The target is a PPM-type phosphatase domain-containing protein from Actinomycetes.

Target sequence: MEALPGNLAGDVADSLPGRSLKTRKAEGKKSAQRGRKDETFSRFKLKQLKQAAKHELDCLLNSTDRVREYLAQHRCTSLDRNLFAVGDGHGNAAVISVARVGFSQRSEAEGCQKVEEVQGSGDIKPLGAALLGLDGVKLSGHHFQSRVDGRAMVVAEAETAAGKLDSETLDALADVSVWFPKL

Starting binder sequence: DLEALAERAKGLSLREVGAIIEALRRQSSERLYQVRLYDAFSSVFYEAYFRAAENAKSEEERAEADRIFDAFMDAFPFPYTDDDEQELRRQRQ

A model of the two together, with the target as the first chain:
């Protein structure tokens, strides 16, 4: 009475770590596009542990440097920020920040993305991990992705919160989480 | 009904959920059936996986849970598409 036989898939190629991560990333994007948070994180063997969210109508106080300068000239219509804590049950955990900046026009979102993509130009301030009881965890900006979605610019960032997670896994979490719709 | 079976499977062990899914998966090779099966059982499967991983008492138990997880991920068509979702909605009415 084997729950799943060892040859269930029958093909070994997709079980390799690199291919498995690539596959999980592609599937994670689809899950995220459908707003299925648990499914999205589960593909990386990570369970959502905690979440914080804030909705605001003004982005200026929640931005820095050249991104703030851009937003002073191109006013956002909304700012939706989510912070998730996810963990694997083996002492490893990450935080994932997703910020969605709405504009009146898509061209403004595209312009915001271009400013955001310049290293060192500034950012939309993530929610602090202390909101999840994870004092001392800081989002470093090393694992982020941006996307224009309609008239919104979306930024996702990931950071290790506990234990160890591969840099590639953190990149993949950002890459898929940027596809979440407004939550 | 796949959704009813999934509801009844909540709280079962990873091995038990895996066995149910394998048995159901073998009933048909049709793509839409496989998509329905995945859609109905994925949440229950993930919950069972995390319980097994969190409660594992040895490296062997953790490795078994991970093997079952990887087999599940390899077993289903990936990813189901907007066309698949539209067809599922049409069948449910």
């Amino acid at each position: 009475m084997e729950a799943l036989p060892g040859n269930l898939a029958g093909d070994v190629a997709d079980s390799l770590p690199g291919r498995s991560l690539k596959t999980r990333k592609a599937e994670g994007k689809k899950s995220a596009q459908r707003g299925r948070k648990d499914e999205t994180f589960s593909r990386f063997k990570l369970k959502q542990l905690k979440q914080a969210a804030k909705h605001e109508l003004d982005c200026l106080l929640n931005s820095t440097d050249r991104v703030r300068e851009y937003l002073a000239q191109h006013r956002c219509t909304s700012l939706d920020r989510n912070l998730f804590a996810v963990g694997d049950g083996h002492g490893n955990a990450a935080v994932i920040s997703v910020a969605r900046v709405g504009f009146s026009q898509r061209s403004e979102a595209e312009g915001c993305q271009k400013v955001e993509e310049v290293q060192g130009s500034g950012d939309i301030k993530p929610l602090g991990a202390a909101l999840l009881g994870l004092d001392g965890v800081k989002l470093s900006g090393h694992h982020f992705q941006s996307r224009v979605d309609g008239r919104a610019m979306v930024v996702a960032e990931a950071e290790t919160a506990a234990g160890k997670l591969d840099s590639e896994t953190l990149d993949a979490l950002a890459d898929v989480s940027v596809w979440f719709p407004k939550l | 009904d796949l959704e009813a079976l999934a509801e009844r499977a909540k709280g079962l062990s990873l091995r038990e959920v895996g066995a149910i899914i394998e048995a159901l998966r073998r009933q048909s090779s049709e793509r839409l059936y496989q998509v329905r099966l995945y859609d109905a059982f994925s949440s229950v499967f993930y919950e069972a996986y995390f319980r097994a991983a969190e409660n594992a008492k040895s490296e062997e138990e953790r490795a078994e849970a991970d093997r079952i997880f990887d087999a599940f991920m390899d077993a289903f068509p990936f990813p189901y598409t907007d066309d698949d979702e539209q067809e599922l909605r049409r069948q449910r009415q």

Every structure and every effect on binding described here is computed rather than measured, and reflects how a structure prediction model judges the interface.

## Variant 1: E22D and Y46F

With E22D in helix 2 of the binder and Y46F in helix 3, the modelled interface improves. The shorter D22 still lies against target L8 and adds a hydrogen bond to its backbone. F46, lacking the tyrosine hydroxyl, keeps the contact with target S42 and also meets target E39. Elsewhere, binder Y38 gains a hydrogen bond to E39, and binder I68 reaches L8. Either edit could be responsible, and both enter the baseline, the best design so far.

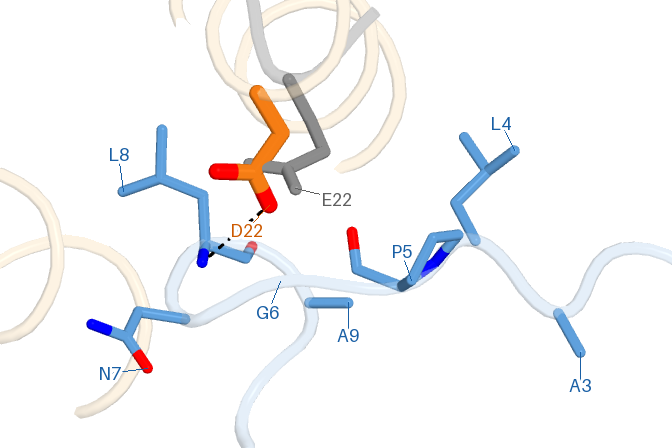
E22D beside target N7, L8 and A9, with the old side chain in gray, the new one in orange and target residues in blue. The close-ups each come from a single predicted structure, whose polar contacts are dashed; the text counts only contacts that most of the models share.

## Variant 2: F69H and M73L

Two edits in helix 4, F69H and M73L, make predicted binding stronger, and both are carried forward. Like the phenylalanine before it, H69 rests against target R43 and K45, but its polar ring also hydrogen-bonds to the backbone of target S42. Binder position 73 stays on R43 and exchanges target R24 for R19, to which it makes a backbone hydrogen bond. These gains may outweigh the loss of the salt bridge between binder D66 and K45, though neither edit is tested alone.

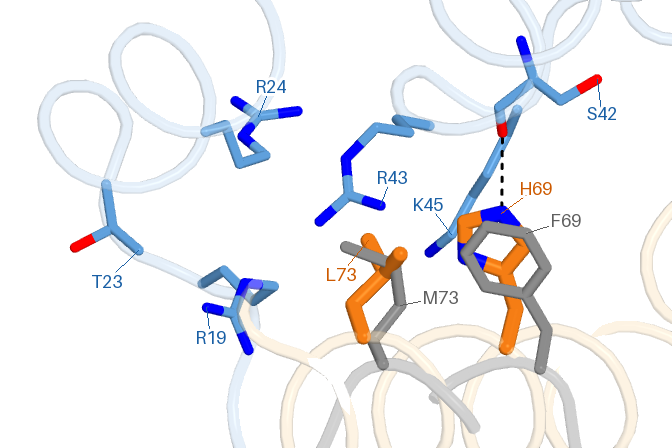
F69H and M73L among target R19, R24, S42, R43 and K45.

## Variant 3: Q34R and F72L

Q34R in helix 3, combined with F72L in helix 4, is predicted to be highly damaging, so the baseline stands. Binder position 34 has no lasting contact with the target in either form. F72 leans on target L8, whereas the smaller leucine finds no steady partner. The binder shifts, its I21 leaves L8, its D22 loses the backbone hydrogen bond there, and its R25 leaves target L4. The aromatic ring plausibly holds this patch together, although an effect of Q34R cannot be excluded.

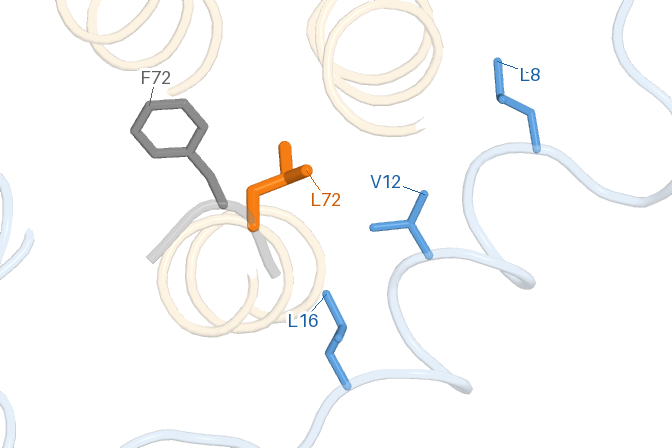
F72L near target L8, V12 and L16.

## Variant 4: F50H

The single edit F50H in helix 3 is predicted to stabilize the complex and joins the baseline. Phenylalanine here touches target S42, K45, L46 and K47. Histidine gives up K45, keeps the others and adds a hydrogen bond to S42. Farther off, binder P79 and Y80 settle against target K30 and R36, respectively. A compact ring with polar nitrogens appears to suit a site that mixes a serine hydroxyl with aliphatic surfaces.

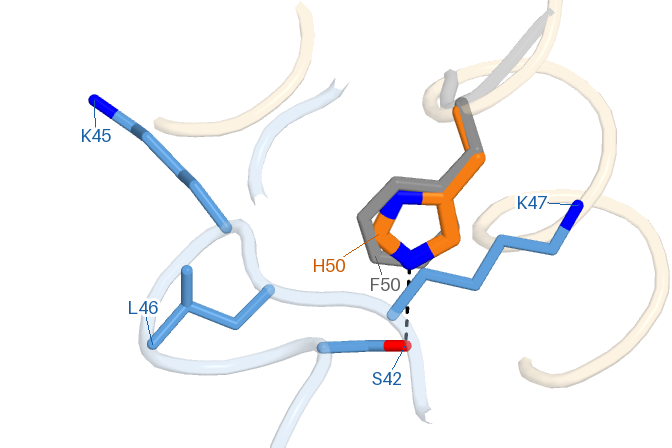
F50H with target S42, K45, L46 and K47, the old binder superimposed on the new pose.

## Variant 5: E54A and F78Y

E54A in helix 3 and F78Y in the loop after helix 4 are predicted to be tolerated, with no clear gain, and are not kept. A54 loses the salt bridge to target K47 and only grazes target G89. Where F78 just brushes target E27, Y78 lies against target E27, K30 and R43. The loss and the gain may cancel, or both may matter little.

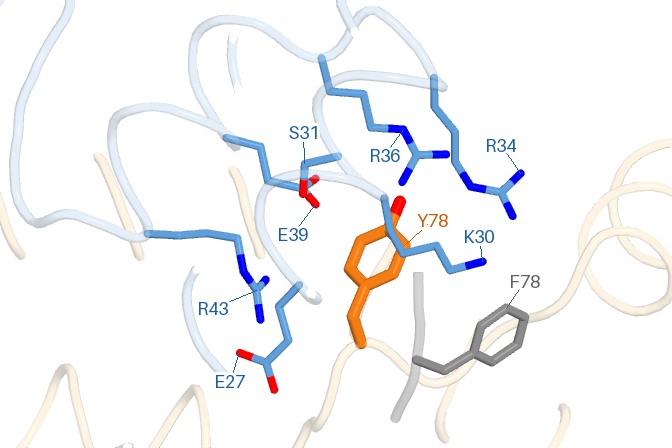
F78Y with target E27, K30 and R43.

## Variant 6: F46Y and Y49E

When helix 3 receives F46Y and Y49E, the modelled interface deteriorates sharply, and the pair is dropped. In the baseline, binder F46 contacts target E39 and S42, while binder Y49 lies along target K45. The variant cannot be placed reliably on the target, so its contacts are unknown. A glutamate might seem a natural partner for a lysine, but nothing here suggests that it can stand in for the ring.

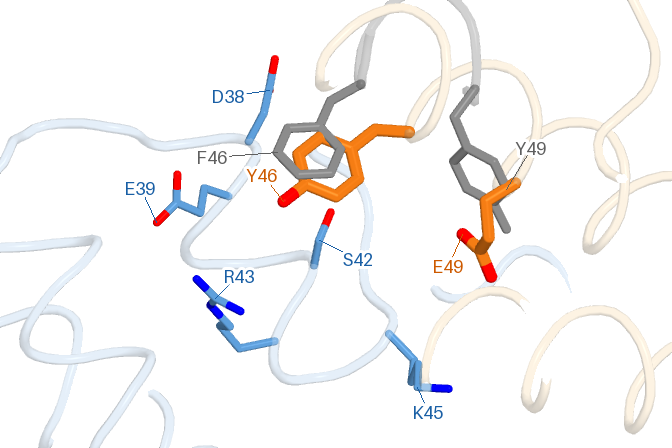
F46Y and Y49E near target E39, S42 and K45.

## Variant 7: D1L and F46Y

Pairing D1L at the binder's N-terminus with F46Y makes predicted binding much weaker, and neither edit is retained. Position 1 makes no persistent target contact before or after. Y46 keeps target E39 and S42 and even adds a hydrogen bond to target R43. However, the binder moves, losing the hydrogen bond from its L73 backbone to target R19 and the contact of its P79 with target K30. The restored hydroxyl may favor a poorer overall placement, though D1L could contribute.

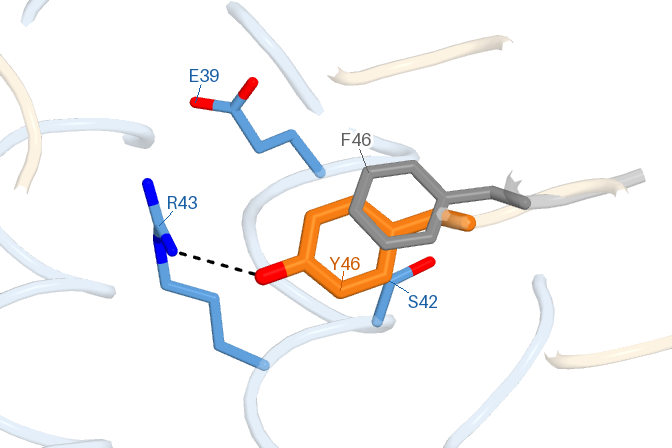
F46Y beside target E39, S42 and R43.

## Variant 8: H50Y

H50Y is far inferior by the score, so histidine stays. Tyrosine preserves the hydrogen bond to target S42 and the packing against target S42, L46 and K47, and it adds a bond to the L46 backbone. Around it, K47 switches its salt bridge from binder E54 to binder E47, and binder H69 loses touch with target R43. These contacts do not readily explain so large a drop. Since histidine also outperforms phenylalanine, the site may prefer a smaller ring.

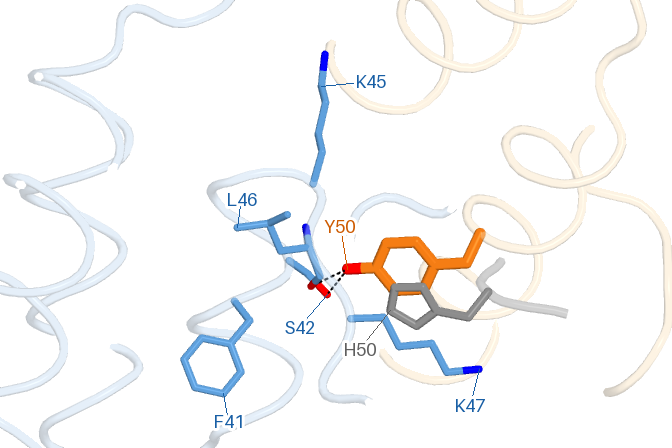
H50Y among target S42, K45, L46 and K47.

## Variant 9: L73D

L73D in helix 4 leaves predicted binding about the same, and the baseline keeps its leucine. L73 contacts target R19 and R43, whereas aspartate leaves R19, forms a salt bridge with R43 and touches target E27. The binder repositions, gaining a salt bridge from its D39 to target R34 while losing the one from its D74 to R19. Position 73 seems able to meet R43 through either packing or charge.

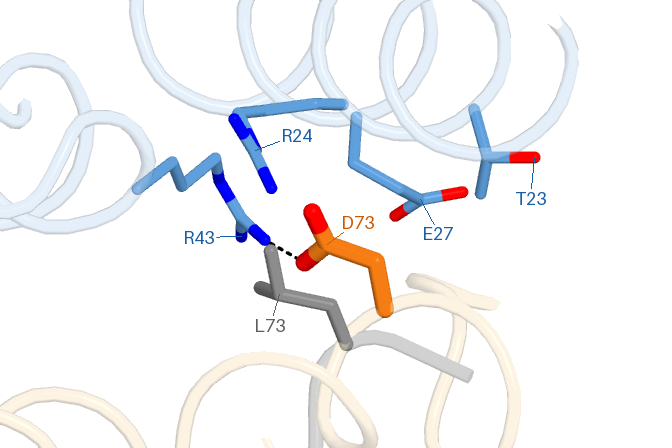
L73D with target T23, R24, E27 and R43, the old binder superimposed on the new pose.

## Variant 10: A53L and F78Y

A53L in helix 3, together with F78Y, is predicted to destabilize the complex, and both are set aside. The backbone of binder A53 hydrogen-bonds to target H90, and with leucine only packing remains. Y78 spreads over target E27, K30 and R34, while binder P79 loses K30. Because F78Y is tolerated in variant 5, A53L is the likelier cause, but neither variant isolates it.

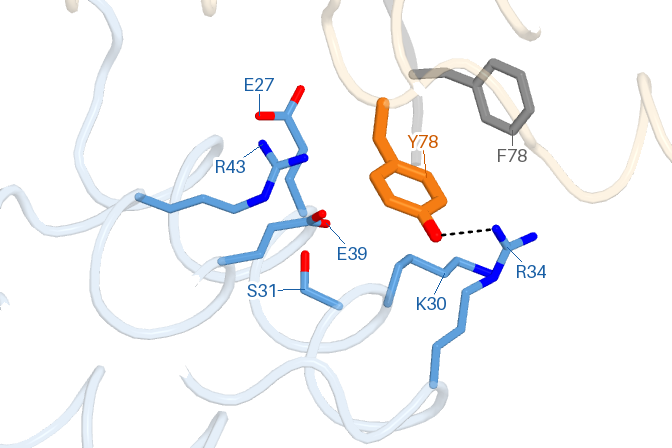
F78Y alongside target E27, K30 and R34.

## Variant 11: Y49L

On its own, Y49L is predicted to be severely damaging and is discarded. The tyrosine in helix 3 rests on target K45, and with leucine in its place no dependable binding arrangement emerges. Hydrophobic character alone therefore seems insufficient. An aromatic ring offers a flat face to a lysine's carbon chain and can attract its charged tip, which may explain both this result and that of Y49E in variant 6.

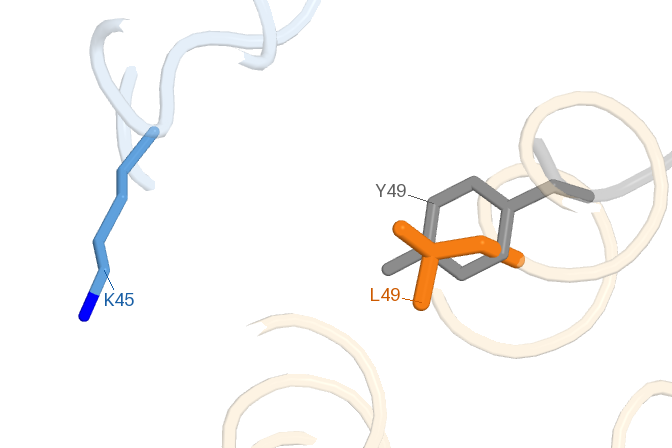
Y49L next to target K45.

## Variant 12: L73Y and D74Y

The neighboring helix 4 edits L73Y and D74Y give much weaker predicted binding and are not adopted. Y73 reproduces the leucine's contacts with target R19 and R43. Y74 trades a salt bridge with R19 for packing against target L16 and P17 and a hydrogen bond to the P17 backbone. The lost charge pair is an incomplete explanation, since variant 9 loses it without net cost. Adjacent bulky rings may be hard to accommodate, but the contacts do not show this.

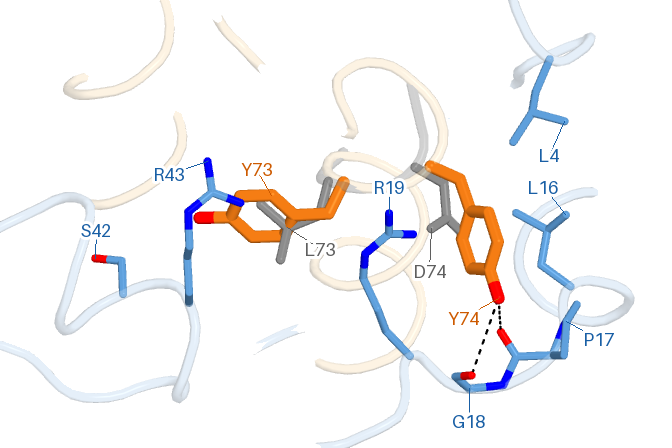
L73Y and D74Y with target L16, P17, R19 and R43, the old binder superimposed on the new pose.

## Variant 13: E85L

E85L in helix 5 is predicted to be advantageous and becomes part of the baseline. The glutamate forms salt bridges with target R34 and R36, whereas leucine nestles against target K30, Q33 and R34. As the binder shifts, its D39 moves its salt bridge from R36 to R34, and its F78 gains packing and a backbone hydrogen bond with target E27. Lysine, glutamine and arginine all have nonpolar stems, which probably give leucine a suitable surface while D39 answers the charge of R34.

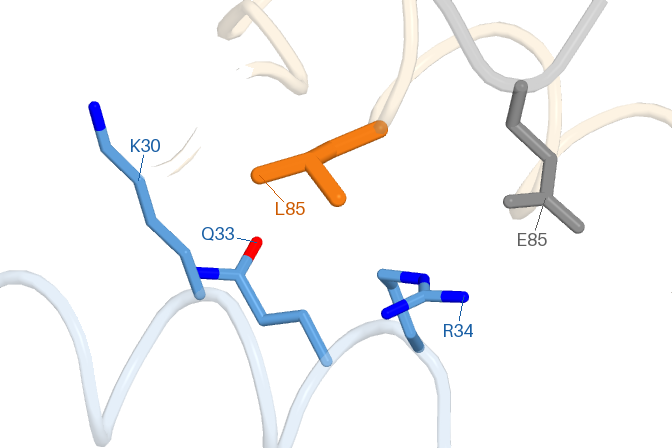
E85L with target K30, Q33 and R34, the old binder superimposed on the new pose.

## Variant 14: F46N and A71Y

With F46N in helix 3 and A71Y in helix 4, the modelled interface deteriorates greatly, leaving the baseline unchanged. N46 keeps target S42 but loses target E39. Binder A71 sits against target L8 and V12, whereas tyrosine leaves L8 and lies on target D11 and V12. Binder Y80 and R92 also lose their hydrogen bonds to target R34 and the target Q33 backbone. Removing a ring at one site and adding one at the other could each be costly.

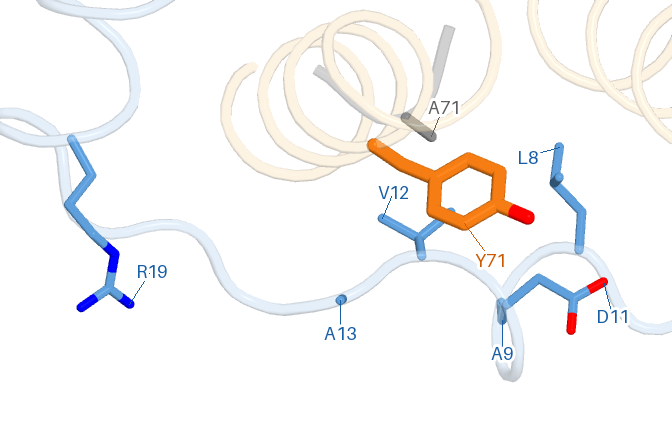
A71Y near target L8, D11 and V12.

## Variant 15: Y49D and L88I

Y49D in helix 3 plus L88I in helix 5 is predicted to destabilize the complex greatly, and the variant is rejected. In the baseline, binder Y49 covers target K45, while binder L88 only skims target R34. The edited binder has no trustworthy placement from which to read contacts. Given the effect of Y49L alone, loss of the tyrosine is the probable cause.

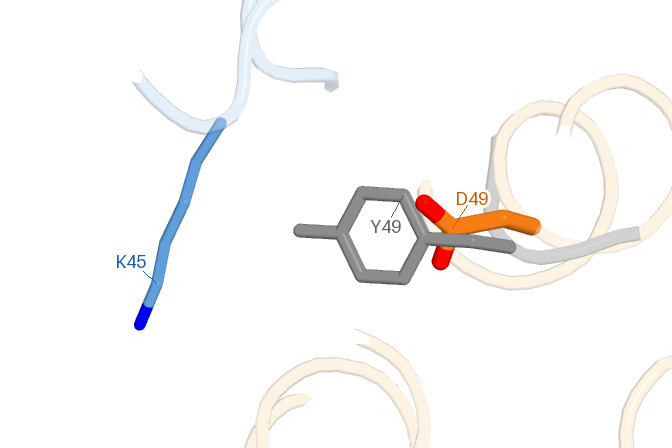
Y49D beside target K45.

## Variant 16: A71W

A71W in helix 4 is inferior by the score, and alanine is retained. Tryptophan keeps target L8 but exchanges target V12 for L4. The binder shifts, and although its D39 regains a salt bridge with target R36, its F78 no longer lies against target E27, K30 and S31. Taken with variant 14, this suggests that bulk at position 71 disturbs contacts well beyond its own site.

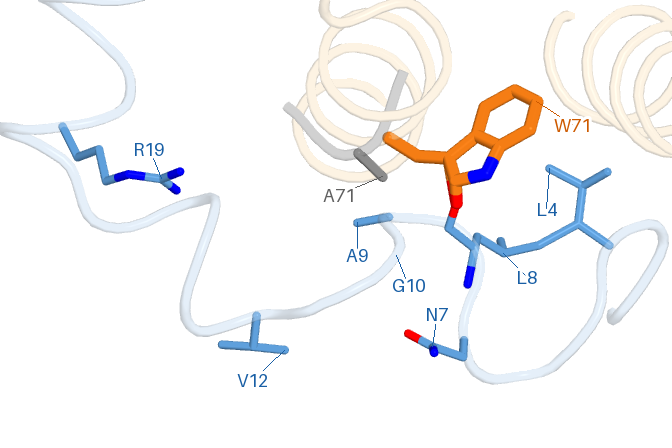
A71W among target L4, L8 and V12.

## The resulting design

The best design overall is variant 13, which carries E22D, Y46F, F50H, F69H, M73L and E85L. Its predicted binding is much stronger than that of the starting design, and its interface is modelled with confidence.

Final binder sequence: DLEALAERAKGLSLREVGAIIDALRRQSSERLYQVRLYDAFSSVFFEAYHRAAENAKSEEERAEADRIHDAFLDAFPFPYTDDDLQELRRQRQ

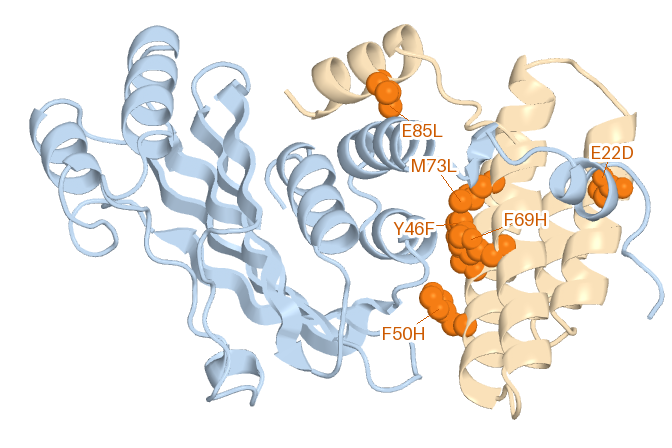
The final complex, with the target in pale blue, the binder in pale orange and side chains that differ from the start as orange spheres.

## What the target favors

The predictions favor a cluster of binder rings around target E39, S42, R43 and K45: phenylalanine at 46, tyrosine at 49, and histidines at 50 and 69 that both pack and hydrogen-bond. Single edits support Y49 and H50, while the evidence for F46 and H69 comes from paired edits. Binder Y38 adds hydrogen bonds here, and binder D70 forms a salt bridge with K45.

On one flank, the patch around target L8 and V12 appears to prefer a small residue at binder position 71, with F72 retained and D22 alongside. On the other, target K30, Q33 and R34 favor leucine over glutamate at binder position 85, with binder D39, F78 and Y80 also engaging R34. Binder position 73 accepts leucine or aspartate.

The predictions argue against leucine or acidic residues at 49, tyrosine at 50 and large aromatics at 71. Less certainly, they also disfavor polar replacements at 46, leucine at 53 or 72, and paired tyrosines at 73 and 74. An extra hydrogen bond or a complementary charge does not by itself ensure stronger predicted binding, so each edit is best judged by what happens across the whole interface.